# Reading a minibinder interface on a JAB1/MPN/MOV34 domain

The starting design is a helical minibinder of 74 residues that rests its first and fourth helices against a JAB1/MPN/MOV34 metalloenzyme domain-containing protein from Cyclobacteriaceae.

Target sequence: MKTAFIYNKAYYLNKIELMLHLEEKTLREILNKVEKNPEETCGFLLGKSNKNDKTIATFIAAKNVSKNNKAQRYEISPKAYLMAEKAALENKMEILGIYHTHLNWPANPSETDRLAAFPGLSYMIISLREQVFSDIKSWLLTEDFSFKEEKIELKII

Starting binder: MLSPEDRRRAGRLLRAMFRRARRQVPAPQREEARRFGDELIEAFDRGDLDAAIAALKKRPRMRQMARFLERLRR

Modelled complex:
Amino acid sequence: MKTAFIYNKAYYLNKIELMLHLEEKTLREILNKVEKNPEETCGFLLGKSNKNDKTIATFIAAKNVSKNNKAQRYEISPKAYLMAEKAALENKMEILGIYHTHLNWPANPSETDRLAAFPGLSYMIISLREQVFSDIKSWLLTEDFSFKEEKIELKII
Amino acid sequence: MLSPEDRRRAGRLLRAMFRRARRQVPAPQREEARRFGDELIEAFDRGDLDAAIAALKKRPRMRQMARFLERLRR
């Protein structure tokens, strides 16, 4: 029984309904923007969604306006959200998520990240070790108000 | 007070967020989540930002969205 499930990919296709498709070029561009920065950086992920599939096509860097230690905290102003929404509309896209970096910490959300999150957005966390890319994960705020990992599929074009 | 343009942008963002969030709600809770989202969108569409904020504050996990709208009014 268990062996049959291991070899039957059709059975597991129903488990990828929470998928974030990220183009390799877009990832490289984000990394160029966030590496070698002593503070947490952040921004908006733009693209298109179809049911539970999201395809990230570009990003908009945002100013980290946190009044706390920016090496461990980030904040994006409400006006920055509206400016990004304007840009998304002009490009026939949506704001699908937020990215931010963790400096020498895993790509797992903190309690502060959870409390600040909006439902319906992907939260991509980019872990930098010694200011260089180490890991990336995406998270969704669930109805019980915890984070569930969203799988990232890196697309090579 | 939010300009008409800013209200439209906030409305677009809000609708997209709730549309995606509702797809991820387990079946038993989907109808209640739909009604809550529809209440918020209706209040926003009629320009009643105070009603939208009040509705969001009824749910502890939605209070960050209420704060977002409150900060936009400034």
């Amino acid at each position: 029984m268990k062996t049959a499930f291991i070899y039957n990919k059709a059975y597991y296709l129903n488990k990828i309904e929470l998928m974030l498709h990220l183009e390799e070029k877009t990832l490289r561009e984000i990394l160029n923007k966030v590496e070698k920065n002593p503070e947490e950086t952040c921004g908006f992920l733009l693209g298109k969604s179809n049911k539970n599939d999201k395809t990230i096509a570009t990003f908009i860097a945002a100013k980290n306006v946190s009044k706390n230690n920016k090496a461990q905290r980030y904040e994006i102003s409400p006006k920055a959200y509206l400016m990004a929404e304007k840009a998304a509309l002009e490009n026939k896209m949506e704001i699908l998520g937020i990215y931010h970096t963790h400096l020498n910490w895993p790509a797992n959300p903190s309690e502060t990240d959870r409390l600040a999150a909006f439902p319906g957005l992907s939260y991509m966390i980019i872990s930098l070790r010694e200011q260089v890319f180490s890991d990336i994960k995406s998270w969704l705020l669930t109805e019980d108000f915890s984070f569930k990992e969203e799988k990232i599929e890196l697309k090579i074009i | 007070m939010l300009s008409p343009e800013d209200r439209r942008r906030a409305g677009r963002l809000l609708r997209a967020m709730f549309r995606r969030a509702r797809r991820q709600v387990p079946a038993p809770q989907r109808e209640e989540a739909r009604r809550f989202g529809d209440e918020l969108i209706e209040a926003f569409d009629r320009g009643d930002l105070d009603a939208a904020i009040a509705a969001l504050k009824k749910r502890p996990r939605m209070r960050q969205m209420a704060r977002f709208l409150e900060r936009l009014r400034r």

The binder's helix 1 runs along the target helix bearing Tyr81, Leu82 and Glu85, then reaches the strand at Glu94 and Ile95. Helix 4 lies against the target's Pro78 and the loop containing Phe118 and Pro119.

Every structure and binding effect here is a computed prediction, presumably reasonable but never measured. Each variant is compared with the baseline, the best design up to that point.

## 1. R20T

If the binder undergoes R20T, its complex with the target is predicted to form less readily. The binder's Arg20, in helix 1, makes a salt bridge with the target's Glu94, hydrogen-bonds to the backbone of Ile95 and Gly120, and lies against Leu96. Threonine only touches Gly120. It is probably too short for those polar partners, and removing a positive charge beside the target's Lys54 does not appear to compensate.

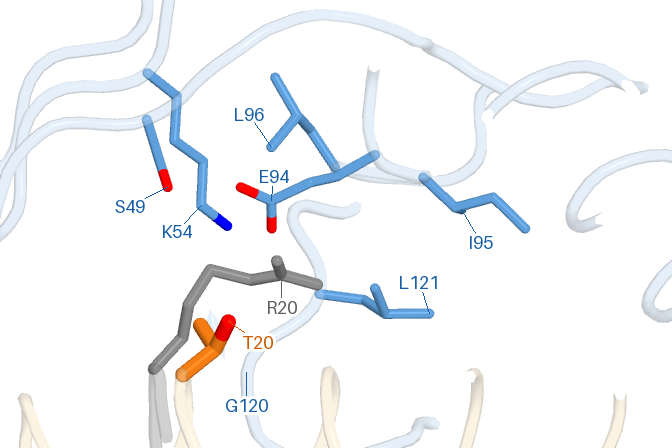
R20T beside the target's Lys54, Glu94, Ile95 and Gly120, with the old side chain gray, the new one orange and target residues blue. Here and below, any dashes link polar atoms that lie close in one sampled model; a bond that most other predictions lack is treated as absent in the text.

## 2. L13H+Q24M

Here L13H+Q24M is examined, and predicted binding is greatly diminished. In helix 1, Leu13 sits against the target's Tyr81 and Ile95, while Gln24 just grazes its Leu18, Lys54 and Leu140. The variant cannot be placed reliably, so its new contacts are unknown. A polar histidine may suit the hydrophobic patch poorly, but either substitution could be responsible.

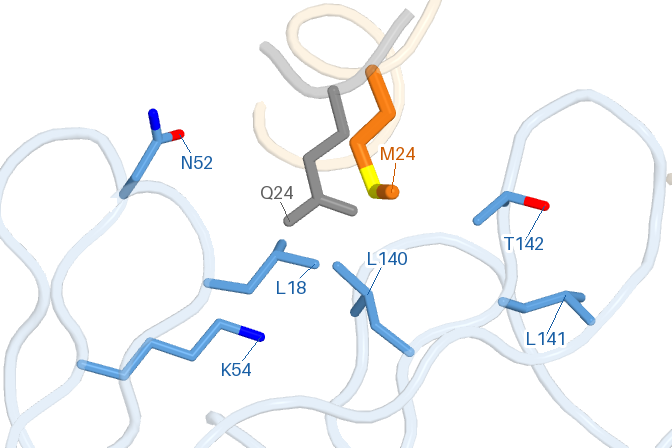
Q24M near the target's Leu18, Lys54 and Leu140.

## 3. Q64L

Under Q64L, the interface is expected to become much weaker. Gln64, in helix 4, touches the target's Ala116 and Phe118, whereas leucine keeps only Ala116. Although leucine is more hydrophobic, its branched shape may follow this surface less well. The contacts explain little of so large a drop, especially as the binder's Leu13 and Met65 gain neighbors.

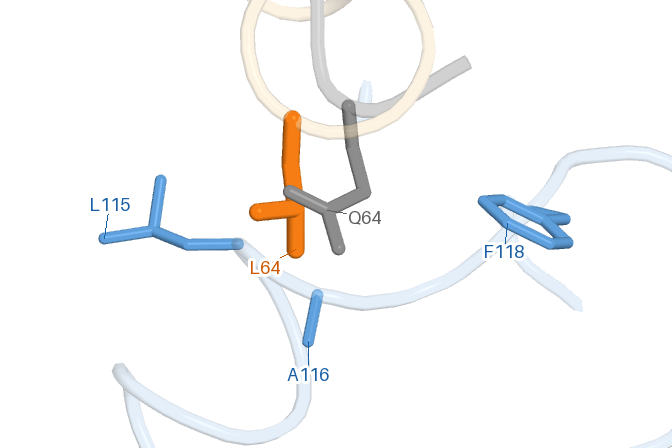
Q64L beside the target's Leu115, Ala116 and Phe118.

## 4. L13I+R20D

If we introduce L13I+R20D, we see far looser predicted binding. No dependable arrangement emerges to replace the one in which Leu13 meets the target's Tyr81 and Ile95 and Arg20 pairs with its Glu94. Aspartate would bring a negative charge toward that glutamate, and the beta-branched isoleucine is less comfortable in a helix than leucine. Both are plausible costs that this pair cannot separate.

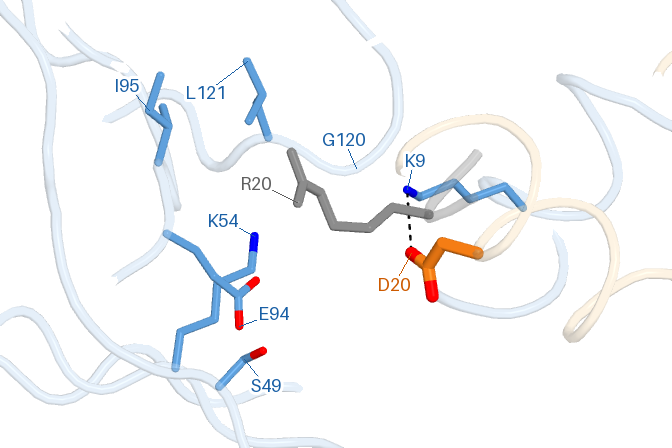
R20D with the target's Lys54, Glu94, Ile95 and Gly120.

## 5. M17L+R23Q

The M17L+R23Q variant is predicted to be a stronger binder than the baseline. Both helix 1 positions keep their target partners: Phe118 and Leu121 for Leu17, and Lys51 for Gln23. In helix 4, Pro60 now reaches the target's Phe145, and Arg61 and Met65 reach its Pro119.

Leucine offers a less flexible hydrophobic side chain than methionine, and glutamine removes a positive charge beside a lysine. Either might help, so the credit belongs to the pair. Both substitutions are carried forward as the new baseline.

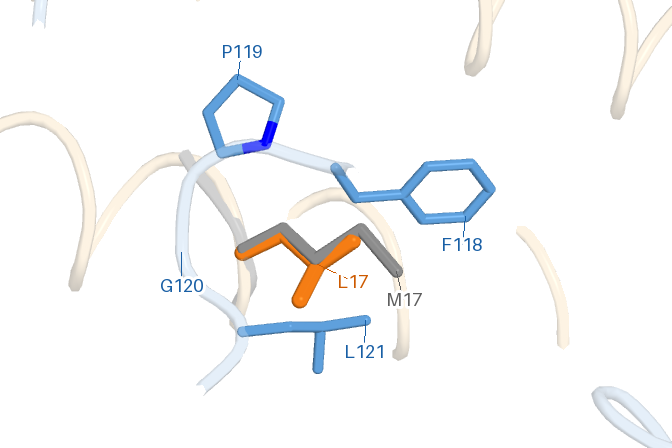
M17L against the target's Phe118, Pro119, Gly120 and Leu121.

## 6. R12H+L72P

Once R12H+L72P is adopted, the binder is expected to hold the target far more loosely. Arg12, in helix 1, forms a salt bridge with the target's Glu85, touches Leu89 and hydrogen-bonds to the Met93 backbone. Leu72, in helix 4, covers the target's Pro78 and Leu82. Neither replacement keeps a consistent contact, and the binder moves. Histidine lacks arginine's reach and dependable charge, while proline disrupts helices, so both sites may suffer.

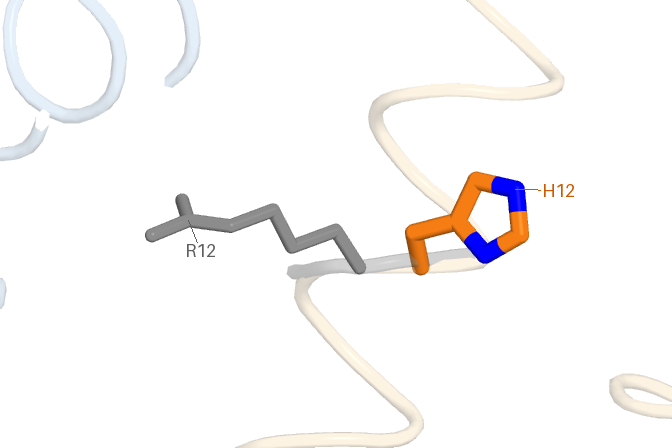
R12H, with the old binder laid onto the new pose and no target residue close enough to draw.

## 7. M65W

With M65W, the modelled complex forms much less readily. Tryptophan touches the same target residues as Met65 in helix 4, Phe118 and Pro119, but the binder settles differently. In helix 1, Arg9, Arg12 and Leu13 lose packing against the target's Leu82, Glu85 and Ile95, respectively. The bulky ring probably fits only by displacing the rest of the interface.

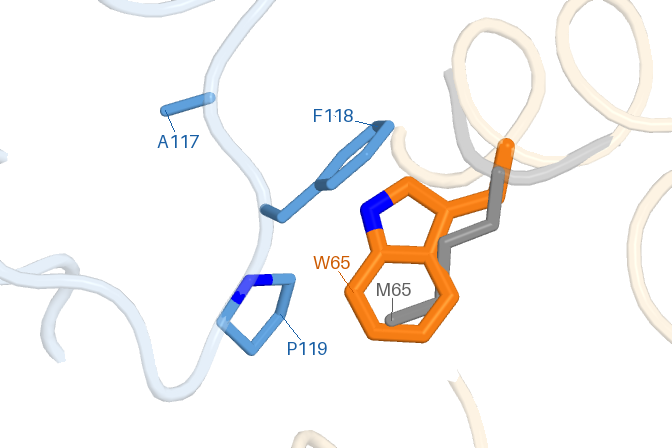
M65W beside the target's Ala117, Phe118 and Pro119.

## 8. R61Q

R61Q leaves predicted binding essentially unaffected. Arg61, in helix 4, lies against the target's Pro119, Glu143 and Phe145. Glutamine keeps Pro119 and Phe145 and hydrogen-bonds to Glu143, including its backbone. A positive charge therefore seems dispensable here, though the new hydrogen bonds bring no clear gain. The baseline retains Arg61.

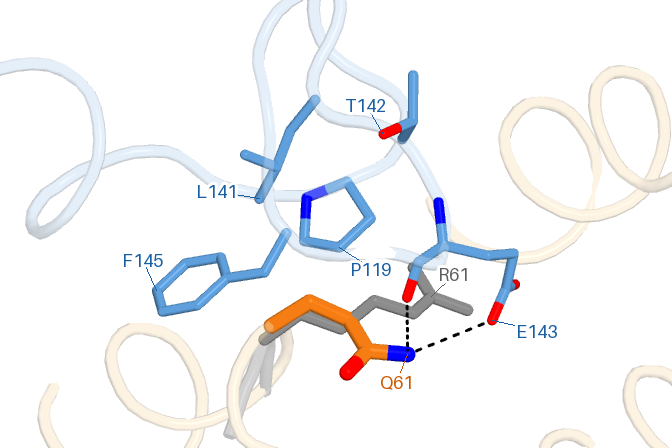
R61Q among the target's Pro119, Glu143 and Phe145.

## 9. L13V+R20Q

Under L13V+R20Q, the interface is predicted to weaken. The smaller Val13 still meets the target's Tyr81 and Glu85 but loses Ile95. Gln20 keeps a hydrogen bond to the target's Ile95 backbone and touches Gly120, yet gives up the Glu94 salt bridge, the Gly120 hydrogen bond and the Leu96 contact. Both side chains are shorter than before, and lost reach or lost charge could account for the decline.

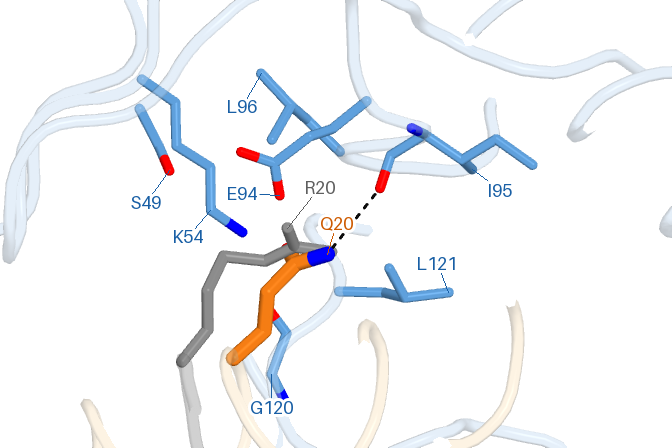
R20Q near the target's Glu94, Ile95, Leu96 and Gly120.

## 10. L13H+R20S

Introducing L13H+R20S gives much looser computed binding, with no trustworthy placement on the target. Histidine brings polarity to the patch Leu13 covers, and serine is presumably too small to span the target's Glu94, Ile95 and Gly120 as Arg20 does. This echoes variant 2, although L13H again comes with a second substitution.

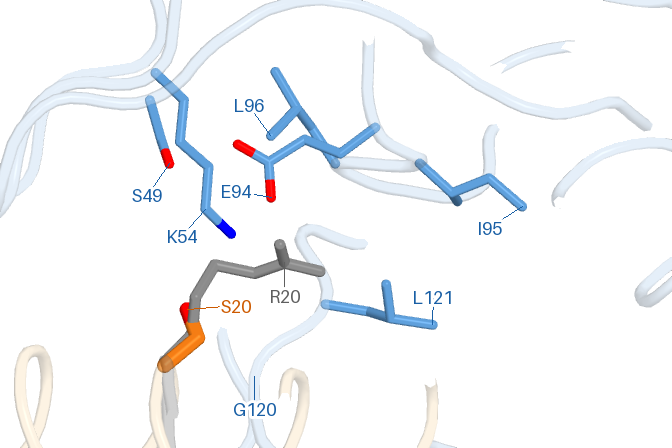
R20S with the target's Glu94, Ile95, Leu96 and Gly120.

## 11. F68I

The F68I variant is expected to be a far weaker binder than the baseline. Phe68, in helix 4, spans the target's Pro78, Tyr81 and Phe118, and isoleucine keeps only Phe118. The binder repositions, and its Arg12 loses packing against the target's Glu85 and Leu89. Hydrophobicity alone seems insufficient: a broad aromatic ring likely suits this patch of proline and aromatic rings.

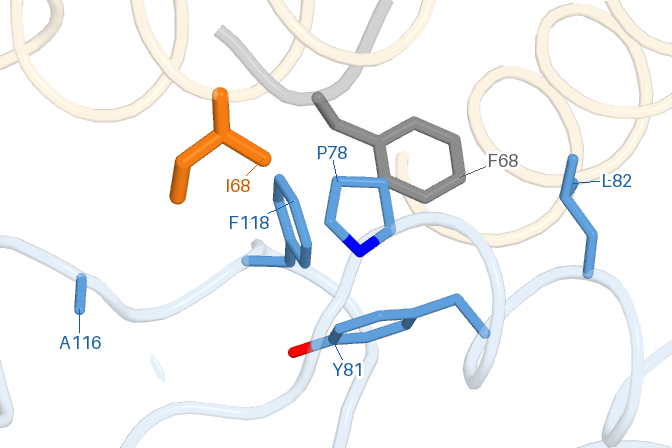
F68I among the target's Pro78, Tyr81 and Phe118.

## 12. Q64I+L72F

With Q64I+L72F in place, the binder is predicted to bind much more loosely. Ile64 keeps the target's Ala116 but loses Phe118, just as leucine did. Phe72 retains the target's Pro78 and Leu82, while the binder's Arg9, Arg12 and Leu13 each lose some packing. The larger ring may disturb the fit, but the change at position 64 could suffice.

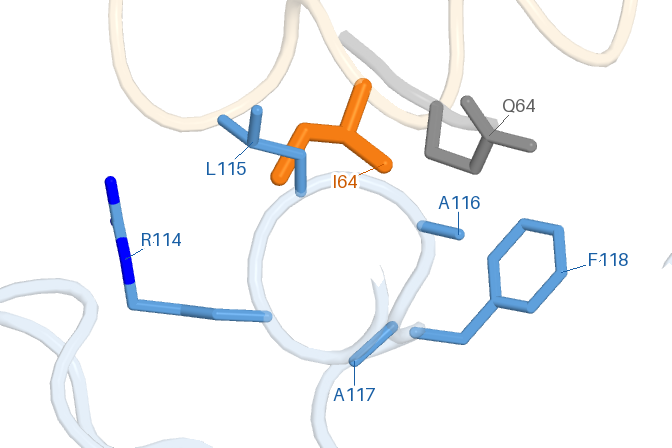
Q64I beside the target's Ala116, Ala117 and Phe118.

## 13. M62L

If the binder undergoes M62L, the complex is expected to form about as readily. Methionine and leucine at this helix 4 position both touch the target's Pro119. A hydrophobic side chain of similar size apparently does the same job, and the baseline keeps Met62.

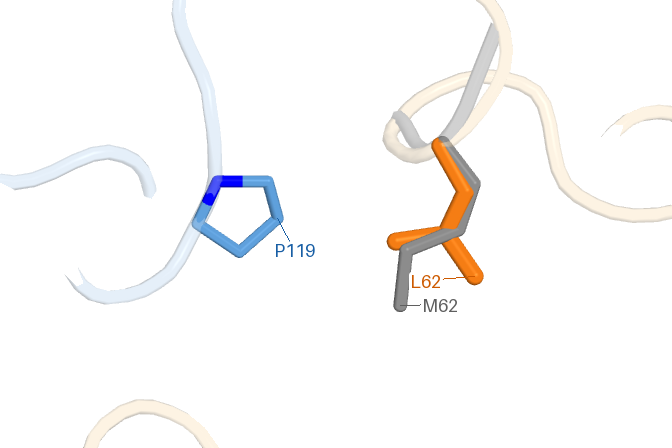
M62L next to the target's Pro119.

## 14. L72V

Here we examine L72V, which sharply diminishes predicted binding. Valine keeps the target's Leu82 but no longer reaches Pro78. Across the interface, the binder's Arg12 loses its salt bridge with the target's Glu85, and Leu13 loses Ile95. This isolated substitution suggests that leucine's length near the end of helix 4 helps seat both helices.

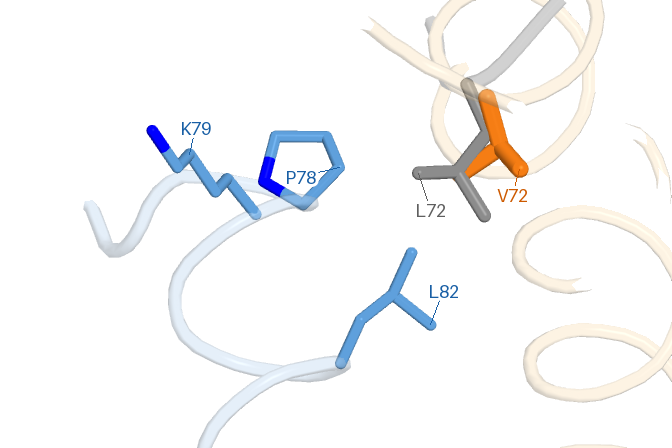
L72V near the target's Pro78, Lys79 and Leu82.

## 15. R20F+R61F

Under R20F+R61F, the modelled interface becomes far weaker, and the binder's position is left uncertain. Phenylalanine cannot supply Arg20's salt bridge or hydrogen bonds to the target. The second ring replaces Arg61 beside the target's Pro119, Glu143 and Phe145. Earlier variants make position 20 the likelier cause, but Phe61 is not tested alone.

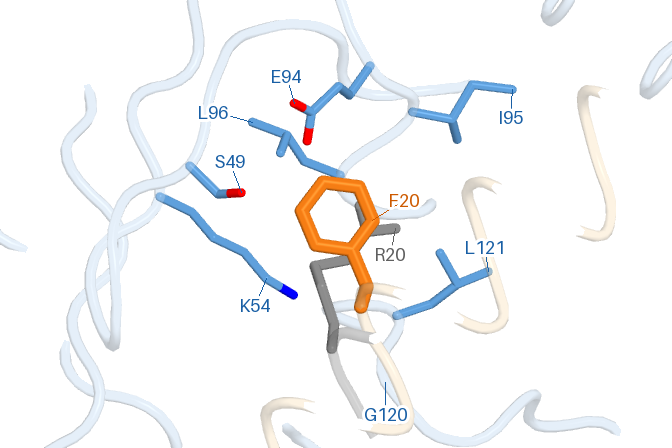
R20F with the target's Lys54, Glu94, Ile95 and Gly120.

## 16. R61N

If we introduce R61N, we see tighter predicted binding. Asparagine keeps the target's Glu143 and Phe145 and trades Pro119 for Leu141. The binder's Arg12 loses some packing against the target's Glu85 but keeps the salt bridge. Glutamine also removed the charge without a gain, so asparagine's shorter side chain may simply fit better here. R61N is carried forward.

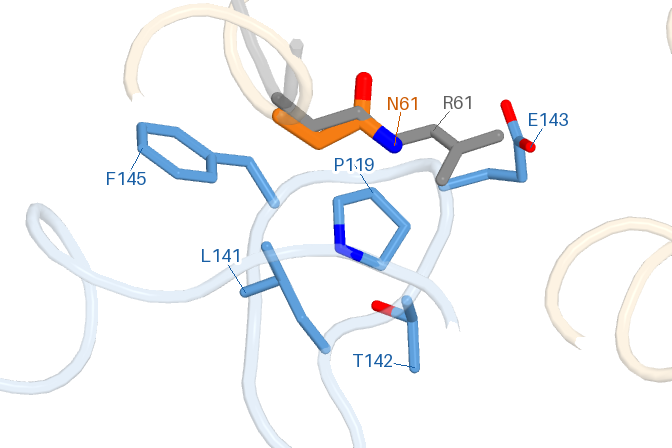
R61N among the target's Leu141, Glu143 and Phe145.

## What this target wants

The best design overall carries M17L+R23Q+R61N, and its interface is predicted with confidence.

Final binder: MLSPEDRRRAGRLLRALFRRARQQVPAPQREEARRFGDELIEAFDRGDLDAAIAALKKRPNMRQMARFLERLRR

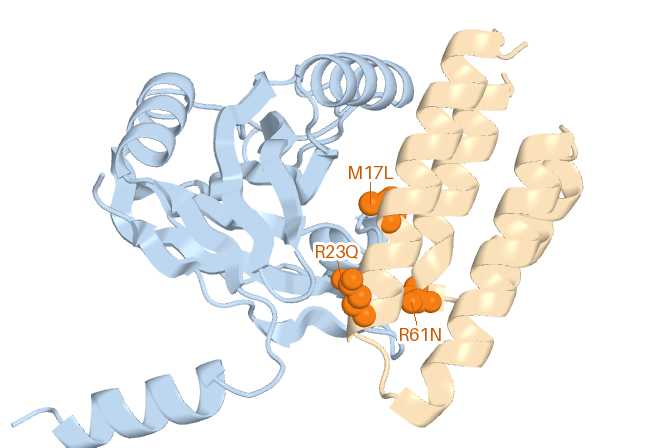
The whole final complex, with the target pale blue, the binder pale orange and side chains that differ from the start as orange spheres.

On helix 1, the predictions favor arginine at position 20, long and charged enough to join the target's Glu94 to the nearby backbone. Every variant replacing it fares worse. They also favor keeping Leu13 against the target's Tyr81 and Ile95, and Arg12 against Glu85, although these positions change only alongside others. Leu17 by the target's Phe118 and Leu121 and a neutral Gln23 by Lys51 are favored as a pair.

On helix 4, the predictions favor an aromatic Phe68 across the target's Pro78, Tyr81 and Phe118, a full-length Leu72 over Pro78 and Leu82, and a slender Met65 and Gln64 against Phe118. Position 62 accepts methionine or leucine, and position 61 does best with a short, neutral asparagine.

The changes to avoid, by these predictions, are losing arginine's reach and charge at 20, branched hydrophobic residues at 64, tryptophan's bulk at 65, and smaller side chains at 68 or 72. This target appears to reward shapes that let both helices sit at once, more than added hydrophobic surface.